# Tuning a minibinder against RaiA

The target is the ribosome-associated translation inhibitor RaiA from Bacteroidota.

Target sequence: MDITLEPVDFNISQELNDHVRDMFNKLSKYNDQIVGIDLYLKSNAQNDDREKTVEAKFFLPGNDLFVTGKGDSFVTAAQDCYDTAKSNLSRIKEKVKDRHQNRPDK

Starting binder: SAKRKRSRDEEEEELFDRYMRRIFRLLLQLQDAEERGASPRRLRRIRRRIKQLWDEMNNFFAQ

Backbone model:
Amino acid sequence: MDITLEPVDFNISQELNDHVRDMFNKLSKYNDQIVGIDLYLKSNAQNDDREKTVEAKFFLPGNDLFVTGKGDSFVTAAQDCYDTAKSNLSRIKEKVKDRHQNRPDK
Amino acid sequence: SAKRKRSRDEEEEELFDRYMRRIFRLLLQLQDAEERGASPRRLRRIRRRIKQLWDEMNNFFAQ
């Protein structure tokens, strides 16, 4: 059947999804090297349909950053992913800064 | 100096963290309210509060 089916994960309203995407967009405040962000909302229906996963791929000038978060709801998983991403993005910025500060022939 | 800018960035990050946590908390309330079949009036109040926080944050931090 070619009719589009809505997965169980679409219990999250489009409004919540849009807000979560907007929140991740704010992470550029902590690291101005972000070129783009892809978000992936999942429910593990095969193992435990109560576990939600949010995956984020951050496109950076060097290597891409992949972060995941988990929770018993999409918003909870999104918050977990956001907190982890913020920490990782700040760490990447600090490593780039340390490299410039520590160059031998400054 | 770069060290002084980092300290100001830490203050800005803390304020951003406060706004983001408040918005996440309201999104959780919205999610729960929708799942429980809350009244349209309750949903509208939560949505209005979320919009107010977004507007404050966007105006406060030139994004």

Every structure and outcome here is a computational prediction, not a measurement.

## The edge at target K29 and Y30

The first mutant is E12→D + E13→L. On the binder's first helix, E12 forms a salt bridge with target K29, and E13 rests against target Y30. Predicted affinity holds steady, so the start remains the working design. D12 loses the bridge while L13 touches both target residues, perhaps an even trade.

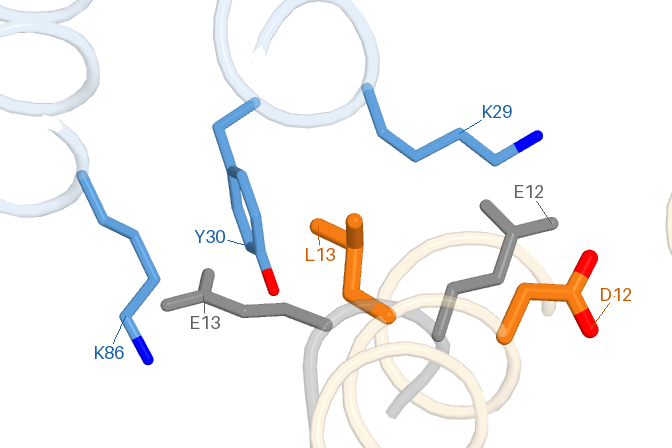
E12→D + E13→L near target K29, Y30 and K86, with old side chains gray, new ones orange and target residues blue. Throughout, dashed lines are the polar contacts of just the one model drawn; the text counts only contacts that most of the models share.

## The surface around target M23

In F24→L + Q31→S, the original ring lies against target M23, A78, Q79 and Y82, while Q31 touches target L16 and V75 and hydrogen-bonds to S73. Computed binding goes down sharply, and the binder cannot be placed reliably. Both replacements are smaller and probably leave gaps.

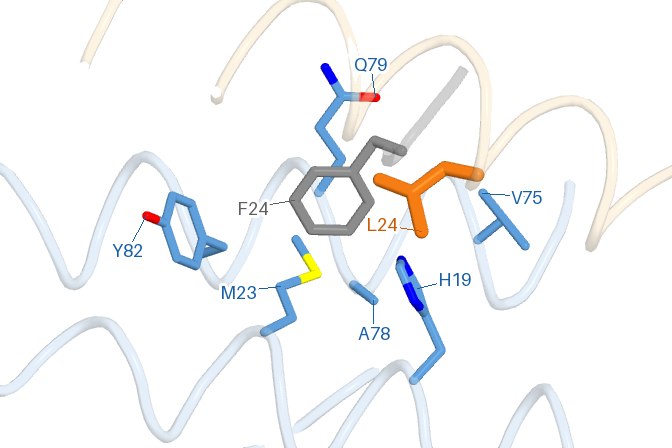
F24→L among target M23, A78, Q79 and Y82.

M20→D + R21→E replaces a methionine nestled against target M23, K26 and Y82, and an arginine that grazes target Q79. The mutant scores far below the working design, with no dependable binding geometry. Burying aspartate's charge where methionine sat is a likely cost.

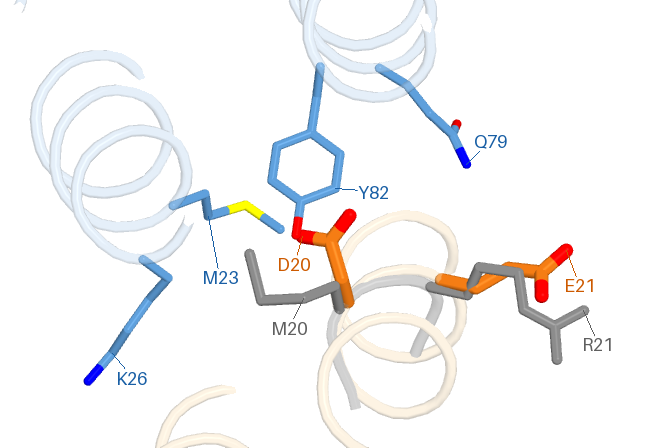
M20→D + R21→E, overlaid on the working design's pose, near target M23, K26, Q79 and Y82.

Next comes L27→N + I50→Y. Binder L27 contacts target L16, H19 and V75, and I50, on the second helix, also meets H19. Predicted affinity decreases steeply, leaving the complex uncertain. Asparagine may be too polar here, or tyrosine too bulky.

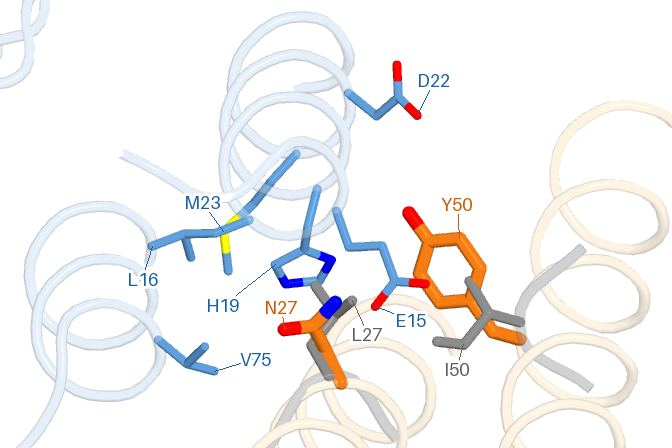
L27→N + I50→Y beside target L16, H19 and V75.

A2→Y + F24→V changes a residue with no lasting target contact and the ring between target M23 and Y82. Computed binding goes far down, and no clear pose emerges. Valine is the likelier cause, since it cannot span the surface phenylalanine covers.

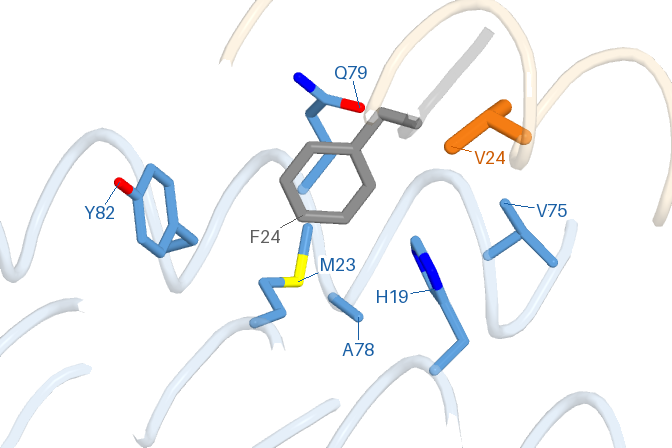
F24→V facing target M23, A78, Q79 and Y82.

E13→D + F24→N + R47→Y alters the contact with target Y30, the same ring, and a salt bridge to target E15. It scores far below the working design and has no trustworthy placement. Losing either the nonpolar packing or the charge pair could contribute.

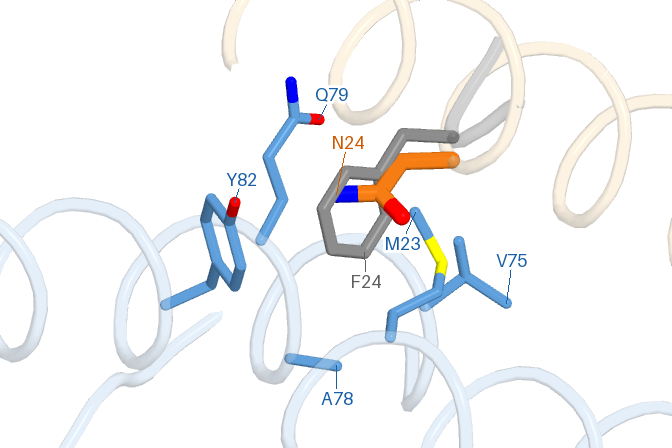
F24→N, overlaid on the working design's pose, near target M23, A78 and Y82.

F24→S + Q31→N revisits the ring on target M23 and the glutamine bonded to target S73. Predicted affinity decreases greatly, and the docking is unresolved. Small, polar serine probably leaves the ring's site unfilled, while asparagine may fall short of S73.

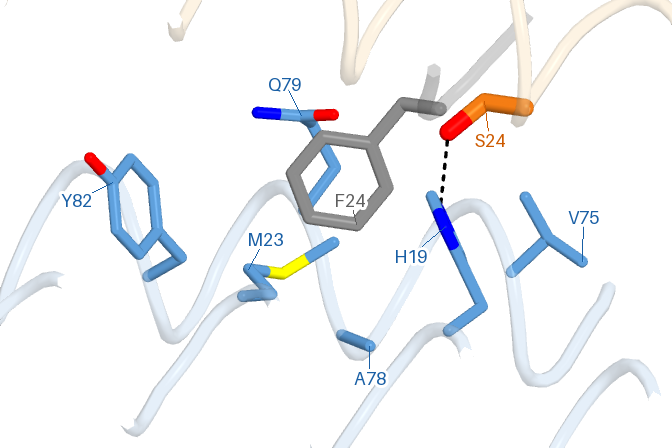
F24→S beside target M23, A78, Q79 and Y82.

With M20→G + N58→L, the residues replaced are the methionine against target M23, K26 and Y82 and an asparagine hydrogen-bonded to that lysine. Computed binding goes down heavily, with no reliable complex to inspect. Glycine removes the side chain and tends to loosen helices, though the missing hydrogen bond may also matter.

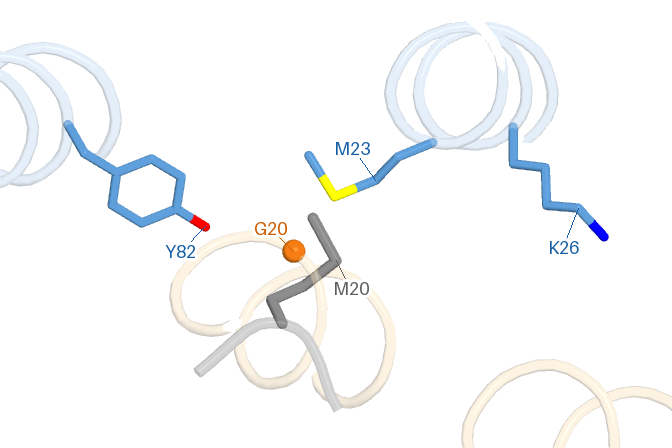
M20→G next to target M23, K26 and Y82.

## The region around target S73 and the opposite flank

Q31→I + M57→Y + Q63→L changes the partner of target S73, a methionine lying on target K26, and the binder's free end. The result scores far below the working design, and its position is uncertain. Isoleucine's branched, nonpolar shape may fit poorly near S73, but the effects cannot be separated.

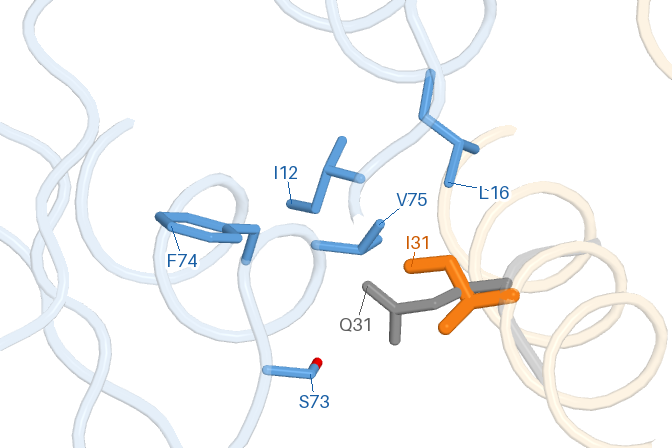
Q31→I, overlaid on the working design's pose, near target L16, S73 and V75.

Q31→Y + E34→M swaps that glutamine again, along with a glutamate close to the like charge of target E15. Predicted affinity is essentially unchanged, and neither mutation is kept. Y31 lies against target L16, S73 and V75 without the hydrogen bond, and M34 brushes target S13 and L16. Packing and reduced repulsion may offset the lost bond.

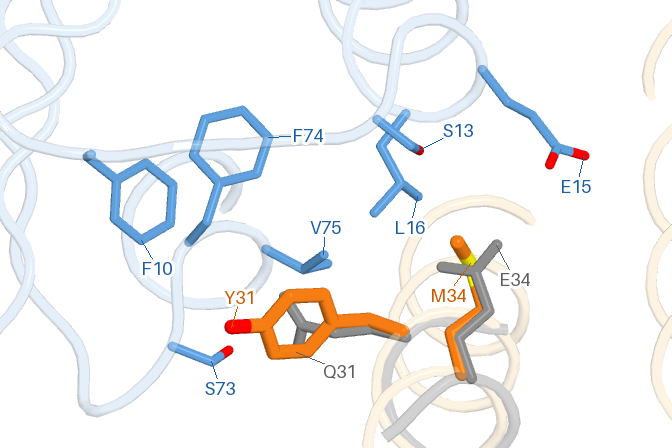
Q31→Y + E34→M near target S13, E15, L16, S73 and V75.

In R6→W + E12→D + F16→M, binder R6 has no stable contact, E12 pairs with target K29, and F16 leans on target K29 and Y30. This mutant scores level with the working design and is set aside. W6 stays out of the interface, D12 keeps the bridge this time, and M16 reaches target K26, K29 and Y30. An aromatic ring seems optional at 16.

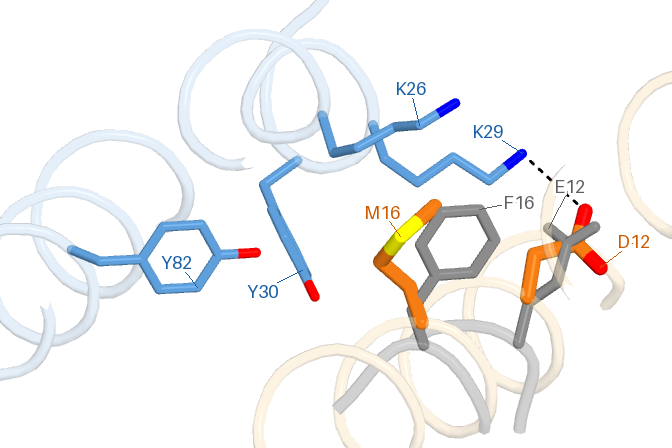
E12→D + F16→M beside target K26, K29 and Y30.

R6→Y + F24→N + L28→V changes that free arginine, the ring between target M23 and Y82, and a leucine touching target V75. Computed binding goes down sharply, without a credible pose. Every mutant lacking F24 has fared this way, which implicates the ring, although it is never changed alone.

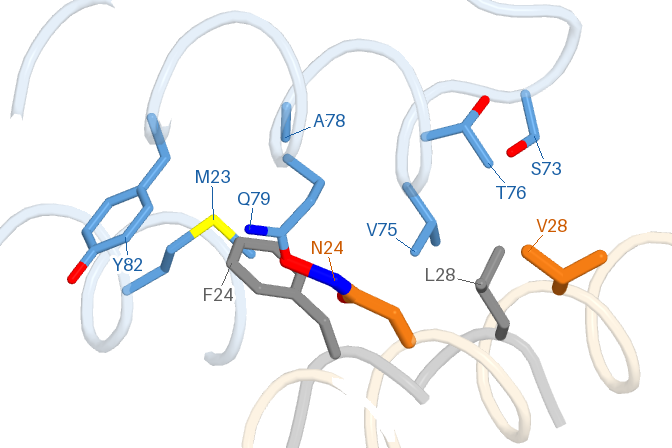
F24→N + L28→V near target M23, V75, A78 and Y82.

I23→L + Q31→E makes small changes to the binder's contacts with target M23 and with target L16, S73 and V75. Predicted affinity increases, and this becomes the working design. L23 still meets target M23. E31 keeps the hydrogen bond to target S73 and adds others to the backbone of F74 and V75, while binder W54 loses its bond to target H19.

Target F74 and V75 begin a helix, where exposed backbone NH groups welcome a negative charge. Capping them plausibly explains the gain, though L23 may contribute.

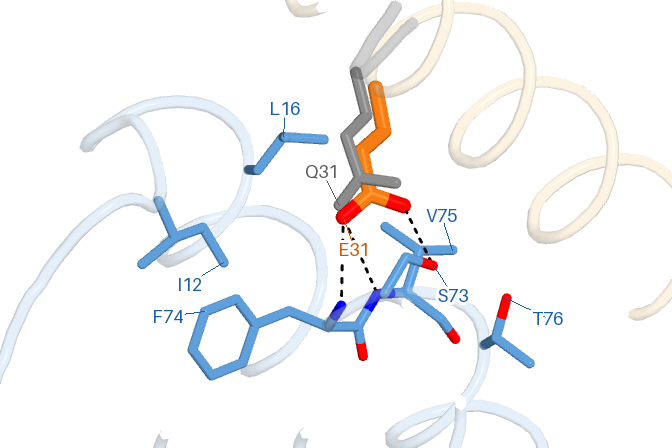
Q31→E at target S73, F74 and V75.

## Along the target helix from E15 to Y30

L23→F + R47→K + N58→M alters the packing against target M23, the salt bridge to target E15 and the hydrogen bond to target K26. It scores far below the new working design. F23 additionally reaches target H19, but both polar links vanish, and binder M57 leaves K26. The larger ring may push the second helix away, or the lost links may themselves be responsible.

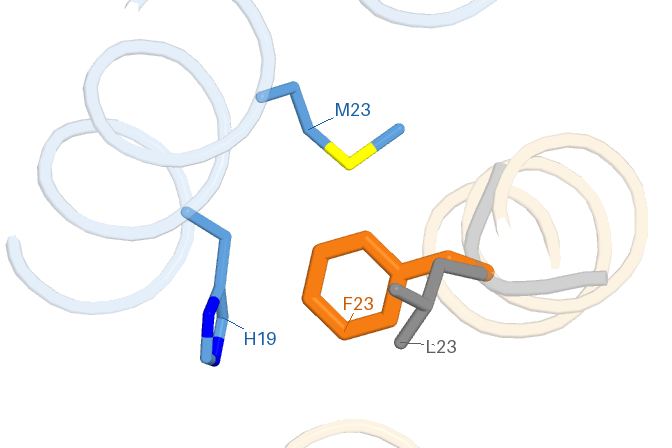
L23→F beside target H19 and M23.

In L27→E + E31→Y + I50→V, the outgoing leucine touches target H19, M23 and V75, E31 caps the target helix, and I50 skims target H19. Computed binding goes down. E27 hydrogen-bonds to H19 but loses V75, while Y31 packs without its predecessor's hydrogen bonds. Binder L30 also leaves target E15 and L16. A missing cap and a charge on nonpolar surface probably both hurt.

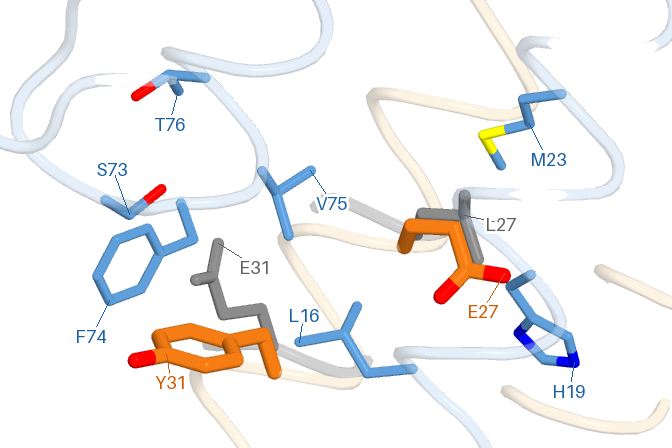
L27→E + E31→Y near target H19, M23, S73 and V75.

L27→A + E31→L + M57→Y replaces the same leucine and cap, plus the methionine on target K26. Predicted affinity decreases greatly, and no convincing arrangement appears. Alanine likely leaves a cavity, and leucine's side chain cannot accept hydrogen bonds.

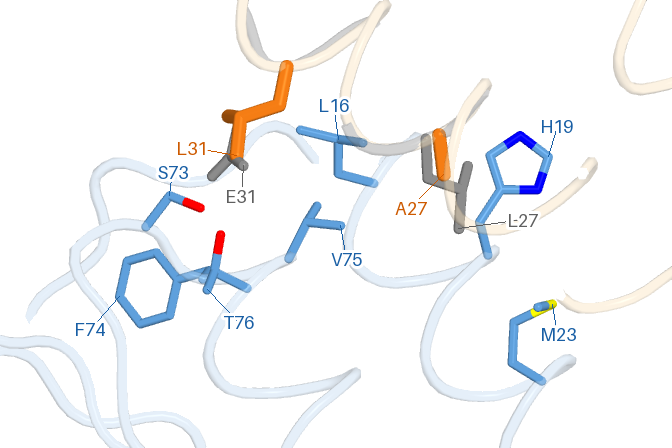
L27→A + E31→L, overlaid on the working design's pose, near target H19, S73, F74 and V75.

F16→N + E35→G + M57→Y changes a ring now touching target K26, K29 and Y30, a glutamate without a steady partner, and the methionine on K26. The mutant scores above the working design and takes its place. N16 hydrogen-bonds to target Y30 and Y82, Y57 lies along target K26, and G35 stays clear. Binder W54 regains its bond to target H19, while N58 loses its bond to K26.

An amide may suit the tyrosine hydroxyls better than phenylalanine does, but no mutation is isolated. Y57's presence here also suggests that its companions drove the earlier losses.

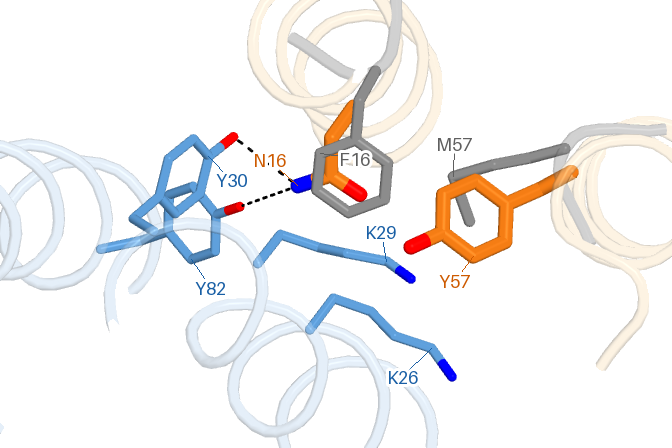
F16→N + M57→Y among target K26, K29, Y30 and Y82.

R6→L + E13→L replaces the noncontacting arginine and a glutamate that touches target Y30 and now pairs with target K93. Computed binding stays about the same, so the working design stands. L6 makes no lasting contact, and L13 trades the salt bridge for packing against target K29 and Y30, apparently an even exchange.

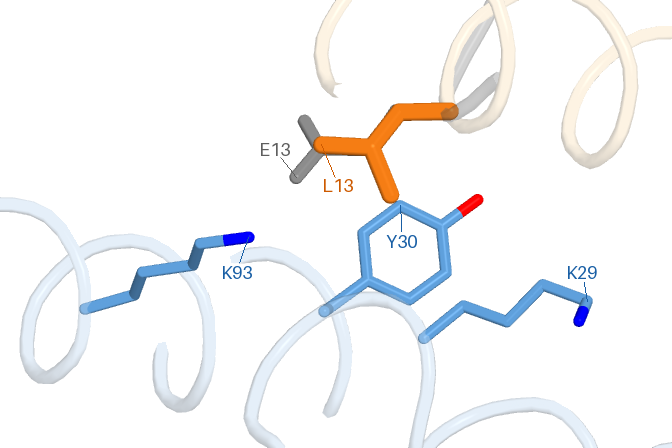
E13→L near target K29, Y30 and K93.

## The whole interface

The best design carries F16→N + I23→L + Q31→E + E35→G + M57→Y. Its predicted affinity is far above the start's, and its interface is modelled with confidence.

Final binder: SAKRKRSRDEEEEELNDRYMRRLFRLLLQLEDAEGRGASPRRLRRIRRRIKQLWDEYNNFFAQ

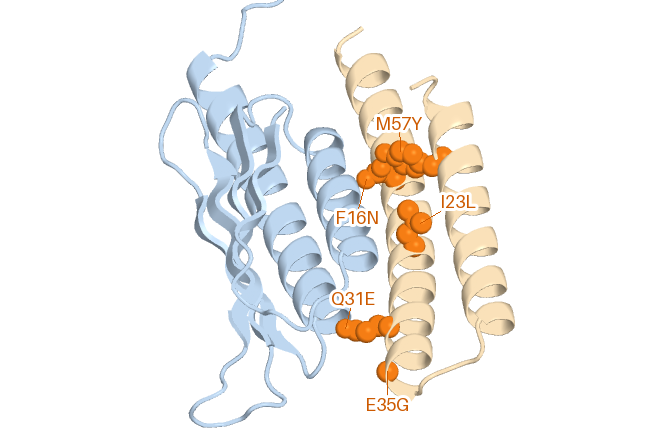
The final complex, with the target pale blue, the binder pale orange and side chains that differ from the start as orange spheres.

The predictions favor a nonpolar center of binder M20, F24 and L27, covering the target surface around M23, V75 and Y82, with leucine or isoleucine at binder position 23. On either side they favor hydrogen bonding: glutamate at 31 for target S73 and the F74 and V75 backbone, and asparagine at 16 for target Y30 and Y82. On the second helix, the best model keeps R47 paired with target E15, and W54 and Y57 against target K26. Binder positions 6, 12 and 13 appear tolerant.

Because the mutations come in groups, the warnings are inferences. The predictions argue against small, polar or charged residues at 20 and 27, giving up the ring at 24, aliphatic or shortened side chains at 31, and combining extra bulk at 23 with loss of the second helix's polar links.